How a nanobody meets a rubredoxin-like domain, one replacement at a time

A negatively charged glutamate, exposed on a helix, is the most distinctive feature of this site: a binder can pair a positive charge with it, hydrogen-bond to it or lie against it, but a second negative charge nearby is likely to be unwelcome. The target is a rubredoxin-like domain-containing protein from Bacteroidota, and the binder is a nanobody. Structures and outcomes alike are computed: a model's judgement of the interface, not a laboratory assay, decides each label.

Target sequence: MTIASCFACGEFKVGAFTPCPACGNAPATLEQEAQSLALTDHYLAPEELEHVRQQAAVGQPIHIDPVFYEQLLQTLRDERTARANRPWWKFW
Starting nanobody, the first parent: EVQLVESGGGLVQAGDSLRLSCTASGRTSDIQTVAWFRQAPGKEREFVSVIRLLSGITDYADSVRGRFSISADSAKNTVYLQMNSLKPEDTAVYYCAVRLEFVVRPSRSEKYYDHWGQGTQVTVSS

Numbering runs sequentially along each chain, not by an antibody scheme. The glutamate is the target's Glu48. In the starting model, three CDR2 residues of the binder meet it: Arg52 through a salt bridge, Ser55 through a hydrogen bond, and Leu54 by packing. From CDR3, the binder's Phe102 lies over the target's Leu44, Glu48, His51 and Val52, while Val103, Val104 and their neighbors run along the target's loop from His63 to Asp65. Each step below changes the parent, the best design so far.

Step 1. The replacements are V104I + Y112H, both in CDR3. Val104 packs on the target's Ala38, Leu44, Ile64 and Phe68, and its backbone hydrogen-bonds with the backbones of His63 and Asp65; Tyr112 rests on the target's Pro66. From what the model says, the pair likely diminishes binding by a wide margin, so the parent stays. The model settles on no trustworthy placement for either new side chain. Isoleucine's extra bulk may crowd a close fit, but the two changes cannot be separated.

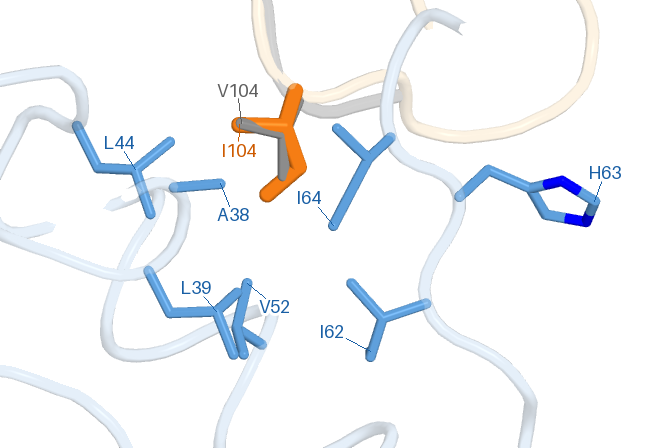
V104I beside the target's Ala38, Leu44 and Ile64, with the old side chain gray, the new one orange and target residues blue. Here and below, any dashes link polar atoms that lie close in one sampled model; a bond that most other predictions lack is treated as absent in the text.

Step 2. Here the replacements are F102Y + Y112F. Phe102 covers the target's Leu44, Glu48, His51 and Val52, and Tyr112 again sits on Pro66. For the F102Y + Y112F variant, the predicted binding affinity declines sharply, and the parent is kept. Its contacts cannot be read with confidence. One possibility is that tyrosine's added hydroxyl sits poorly beside the greasy Leu44 and Val52, though Y112F may share the blame.

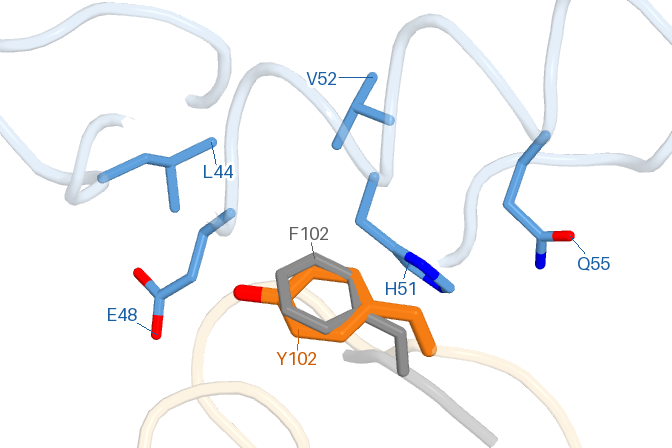
F102Y near the target's Leu44, Glu48, His51 and Val52.

Step 3. The replacements are R52A + R105N. Arg52 holds Glu48 by a salt bridge and hydrogen-bonds to the backbone of the target's Tyr43; Arg105 packs on the target's Phe68. R52A + R105N is likely, relative to the parent, detrimental to binding the target, by a plain margin, and is not carried forward. The new contacts are uncertain. Alanine has no charge to pair with Glu48, which probably contributes to the loss.

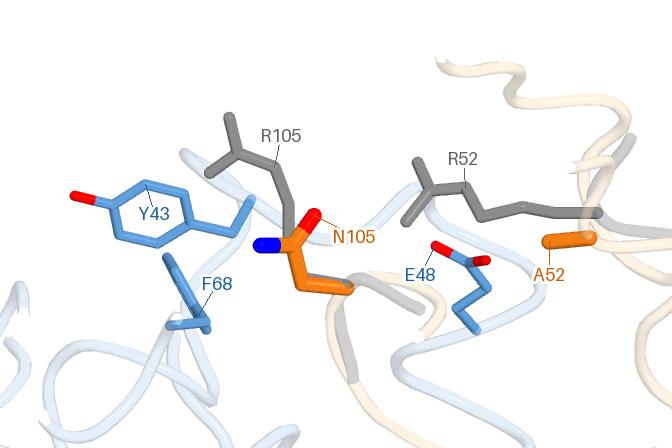
R52A and R105N with the target's Tyr43, Glu48 and Phe68.

Step 4. A single replacement, S55K, changes the small CDR2 serine that packs on Glu48 and hydrogen-bonds to it. From what the model says, S55K likely diminishes binding, and strongly; the parent remains. No reliable position emerges for the lysine. Its positive charge should suit Glu48, so charge does not explain the result; the much longer side chain may simply not fit where serine did.

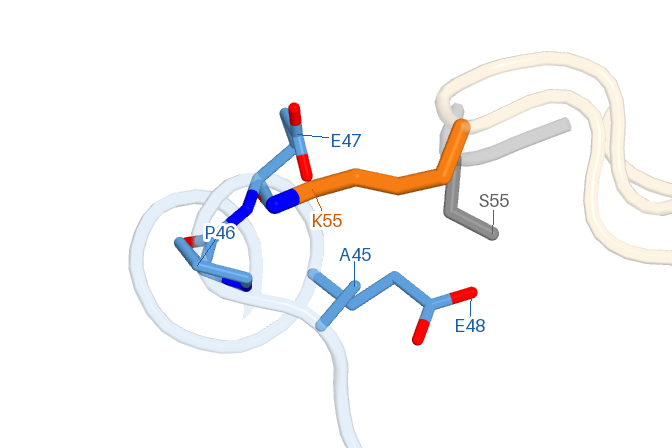
S55K laid onto the earlier design's pose, near the target's Ala45, Pro46, Glu47 and Glu48.

Step 5. The replacements are V104R + Y112E. Val104 fills the greasy patch formed by the target's Ala38, Leu44, Ile64 and Phe68, and Tyr112 touches Pro66. For the V104R + Y112E variant, the predicted binding affinity declines by a large amount, leaving the parent in place. The modelled interface is too uncertain to read. A long, charged arginine is a likely misfit in a greasy patch, but Y112E could also contribute.

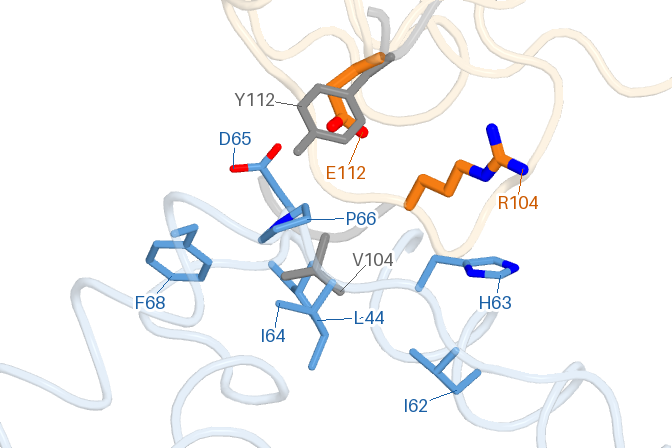
V104R and Y112E laid onto the earlier design's pose, near the target's Leu44, Ile64, Asp65, Pro66 and Phe68.

Step 6. Four replacements come together: L54T + S55D + E101M + V103P. Leu54 packs on the target's Glu48 and His51, Ser55 hydrogen-bonds to Glu48, Glu101 hydrogen-bonds to His63, and Val103 lies along His63, Ile64 and Asp65. The set is likely, relative to the parent, strongly detrimental to binding the target, and none of it is kept. No new contact can be trusted. S55D places a negative charge near Glu48, a plausible source of repulsion, but four changes at once hide their separate effects.

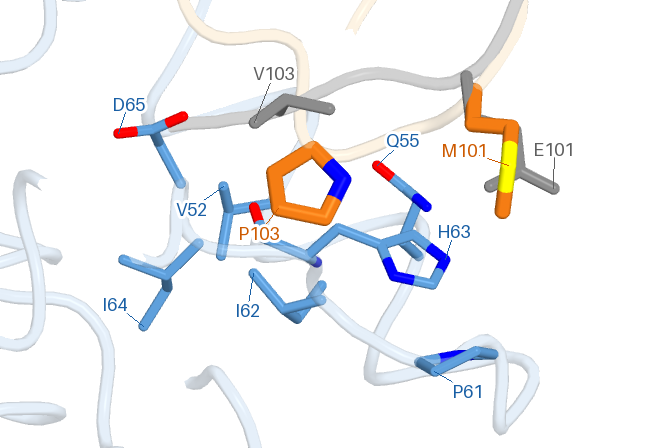
E101M and V103P laid onto the earlier design's pose, near the target's His63, Ile64 and Asp65.

Step 7. The replacements are R105G + S109N. Arg105 packs on the target's Phe68, while Ser109 has no steady contact with the target. From what the model says, the pair likely enhances binding by a plain margin, and both changes enter the new parent. Gly105 makes only slight contact with Asp65 and Phe68, and Asn109 still lacks a steady partner. Elsewhere, the binder's Pro106 now packs on Phe68 and Leu54 reaches Glu47. Removing the bulky arginine may make room for Pro106, although S109N is not ruled out as a contributor.

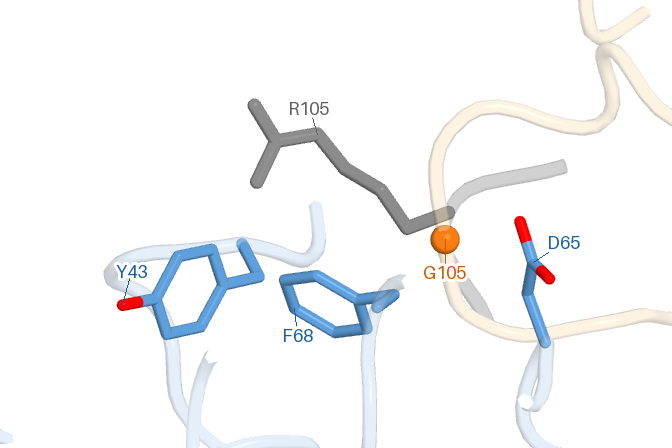
R105G near the target's Tyr43, Asp65 and Phe68.

Step 8. The replacements are R52K + R99K + F102Y + Y112F. Arg52 and Phe102 still meet Glu48, Tyr112 now packs on the target's Asp65 as well as Pro66, and Arg99 has no steady contact. For this four-part variant, the predicted binding affinity declines sharply, so the parent holds. The new side chains have no dependable placement. Both lysines keep the positive charge, so loss of charge is not the explanation; the contacts do not show which change matters.

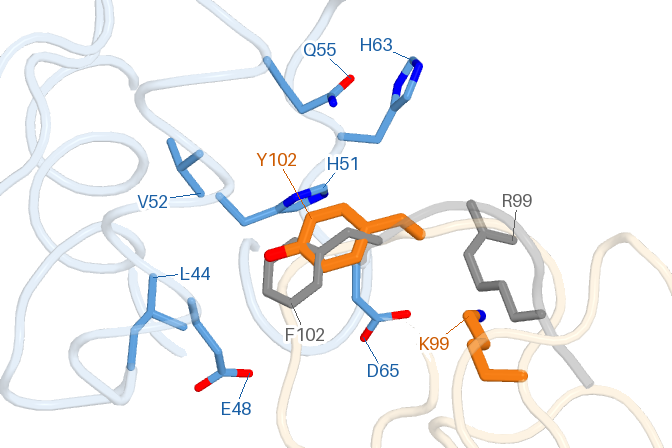
R99K and F102Y near the target's Leu44, Glu48, His51, Val52 and His63.

Step 9. L54D stands alone. In the parent, Leu54 packs on the target's Glu47, Glu48 and His51. L54D is likely, relative to the parent, highly detrimental to binding the target, and it is dropped. The model offers no firm contacts for the aspartate. Trading a greasy side chain for a negative one beside two glutamates probably brings repulsion.

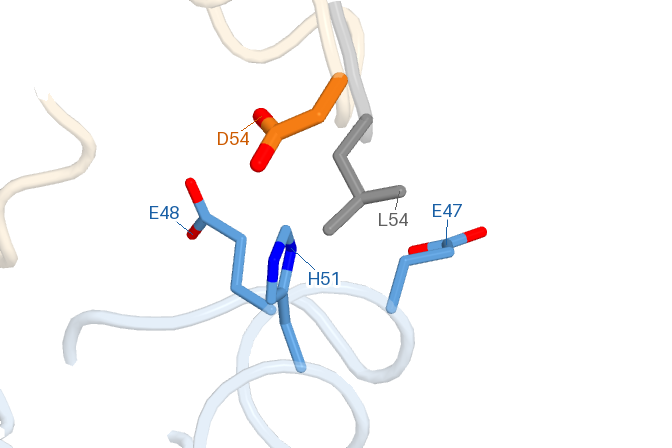
L54D facing the target's Glu47, Glu48 and His51.

Step 10. The replacements are L54Y + V103A + V104G + Y112R. Leu54 covers Glu47, Glu48 and His51; Val103 lines His63 to Asp65; Val104 packs on Ala38, Leu44 and Ile64; and Tyr112 touches Asp65 and Pro66. From what the model says, the set likely diminishes binding severely, and the parent is unchanged. The resulting contacts remain unresolved. V103A and V104G both strip away greasy surface, a likely cost, though no single change can be held responsible.

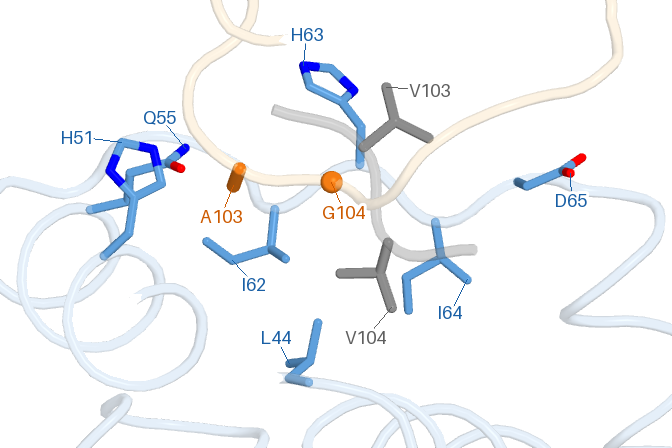
V103A and V104G laid onto the earlier design's pose, near the target's Leu44, His63, Ile64 and Asp65.

Step 11. Y112D is the only replacement, removing a tyrosine that packs on the target's Asp65 and Pro66. For the Y112D variant, the predicted binding affinity holds roughly steady, and the parent keeps its tyrosine. The new aspartate lies near Asp65, a like charge. That should be unfavorable, yet no clear penalty appears, which suggests that this edge of the interface is tolerant.

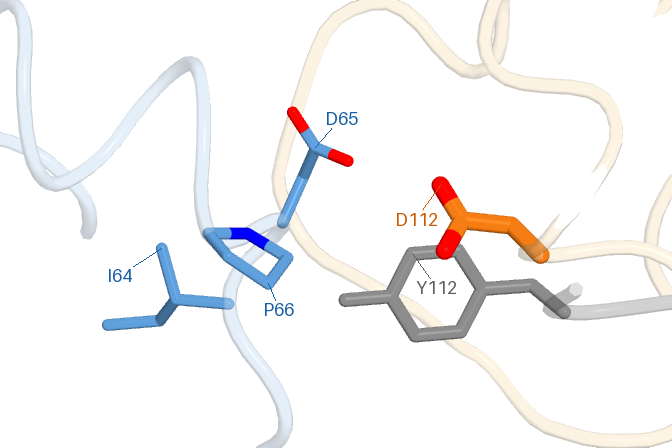
Y112D near the target's Ile64, Asp65 and Pro66.

Step 12. The replacements are F102W + V103F. Phe102 covers Leu44, Glu48, His51 and Val52, and Val103 packs on His63, Ile64 and Asp65. The pair is likely, relative to the parent, strongly detrimental to binding the target, so neither is retained. Where the larger rings would settle is unclear. Both replacements add bulk, and the space may be too small for one or both.

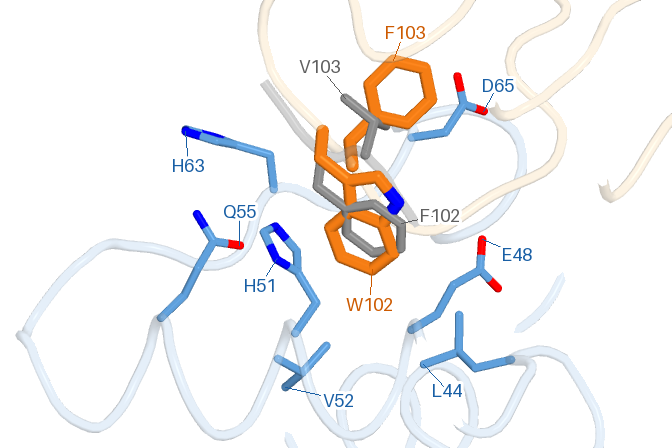
F102W and V103F near the target's Leu44, Glu48, His51, His63 and Asp65.

Step 13. The replacements are V104M + Y112K. Val104 sits against Ala38, Leu44 and Ile64, and Tyr112 against Asp65 and Pro66. From what the model says, the pair likely diminishes binding greatly, and the parent survives. Neither new residue is placed convincingly. Methionine is still greasy but longer than valine, so size is a reasonable suspect, with Y112K's share unknown.

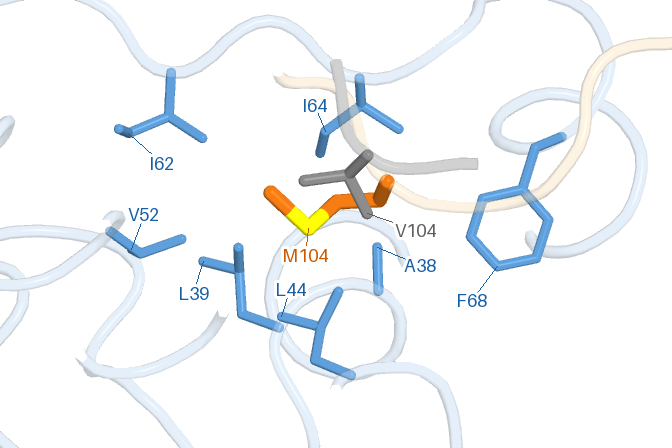
V104M near the target's Ala38, Leu39, Leu44 and Ile64.

Step 14. The replacements are S55T + F102Y. Ser55 packs on and hydrogen-bonds to Glu48, and Phe102 lies over Leu44, Glu48, His51 and Val52. For the S55T + F102Y variant, the predicted binding affinity declines markedly; the parent is retained. The model cannot fix the new contacts. Each replacement adds a little bulk, which may disturb the fit, but their effects are not separated.

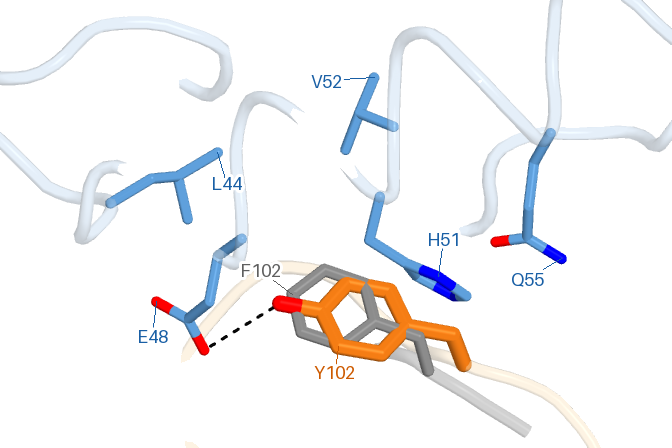
F102Y near the target's Leu44, Glu48, His51 and Val52.

Step 15. The replacements are L54F + F102M. Leu54 packs on Glu47, Glu48 and His51, beside Phe102's patch of Leu44, Glu48, His51 and Val52. The pair is likely, relative to the parent, heavily detrimental to binding the target, and is left behind. No contact pattern is clear. Both newcomers are greasy, so greasiness alone is not enough; shape may matter, including the flat ring that F102M removes.

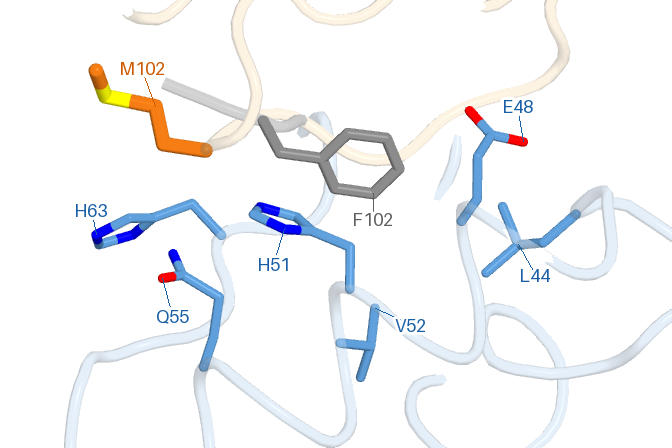
F102M near the target's Leu44, Glu48, His51 and Val52.

Step 16. V103I is made alone. Val103 packs on the target's His63, Ile64 and Asp65. From what the model says, V103I likely enhances binding by a plain margin, and it joins the parent. Ile103 packs on the same three residues. Its one extra carbon probably gives a little more greasy surface without changing the arrangement.

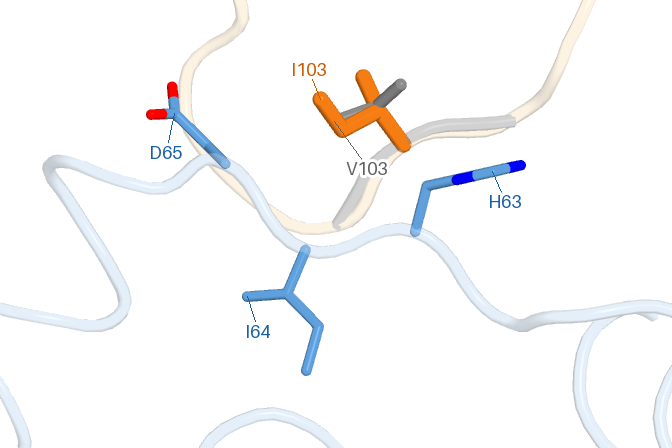
V103I near the target's His63, Ile64 and Asp65.

Step 17. The replacements are L53R + I57R + R99L + Y112D. Leu53 has no steady contact, Ile57 grazes the target's Ala45 and Glu48, Arg99 grazes His63, and Tyr112 packs on Asp65 and Pro66. For this variant, the predicted binding affinity improves by a plain margin, and all four changes are carried forward. Arg57 now packs on Ala45, and Asn109 gains a hydrogen bond to Asp65. Arg53 and Leu99 have no steady contact, and Asp112 sits near the like-charged Asp65. Val104 loses Phe68, and Pro106 loses Asp65. Y112D was roughly neutral alone in an earlier parent, so the gain probably depends on the other changes or the combination.

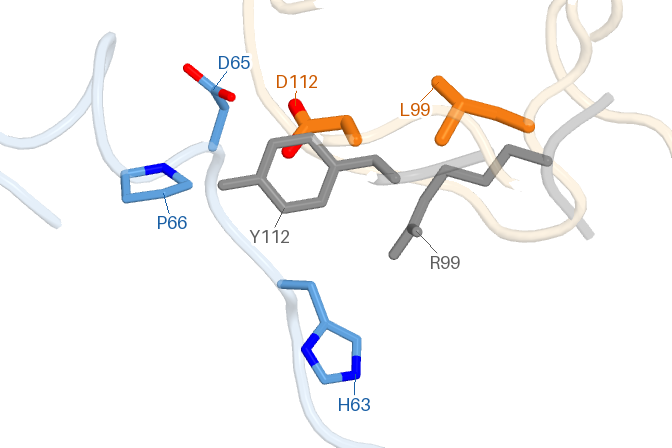
R99L and Y112D near the target's His63, Asp65 and Pro66.

The design from step 17 is the overall best, predicted to be far better than the start. It carries L53R + I57R + R99L + V103I + R105G + S109N + Y112D.

Final nanobody: EVQLVESGGGLVQAGDSLRLSCTASGRTSDIQTVAWFRQAPGKEREFVSVIRRLSGRTDYADSVRGRFSISADSAKNTVYLQMNSLKPEDTAVYYCAVLLEFIVGPSRNEKDYDHWGQGTQVTVSS

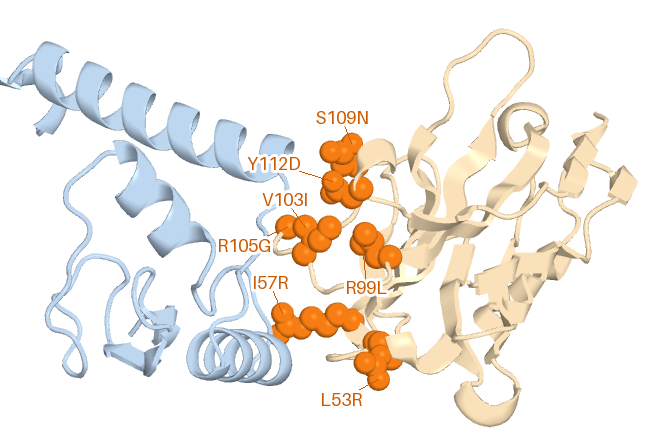
The whole final complex, target pale blue and binder pale orange, with side chains that differ from the start as orange spheres.

What this target wants, as far as the predictions go, is a greasy CDR3 ridge beside a CDR2 loop that respects Glu48. At binder position 54, they favor leucine; aspartate fails alone, and threonine, tyrosine and phenylalanine fail in company. At 55, they favor small serine, since lysine alone is costly. Arginine at 52 supplies the salt bridge to Glu48, though its replacements were never isolated. Phenylalanine at 102 and valine at 104 appear in every favored design, but all their alternatives came with other changes, so their strictness is likely rather than shown. Position 103 favors isoleucine, which supplies greasy bulk along His63 to Asp65. Glycine at 105, paired with asparagine at 109, is favored, perhaps because it leaves Pro106 free to meet Phe68. Position 112 looks forgiving, at least of aspartate. The clearest thing to avoid is negative charge at 54, beside Glu47 and Glu48; more cautiously, avoid added bulk at 55 and changes to the ridge at 102 and 104.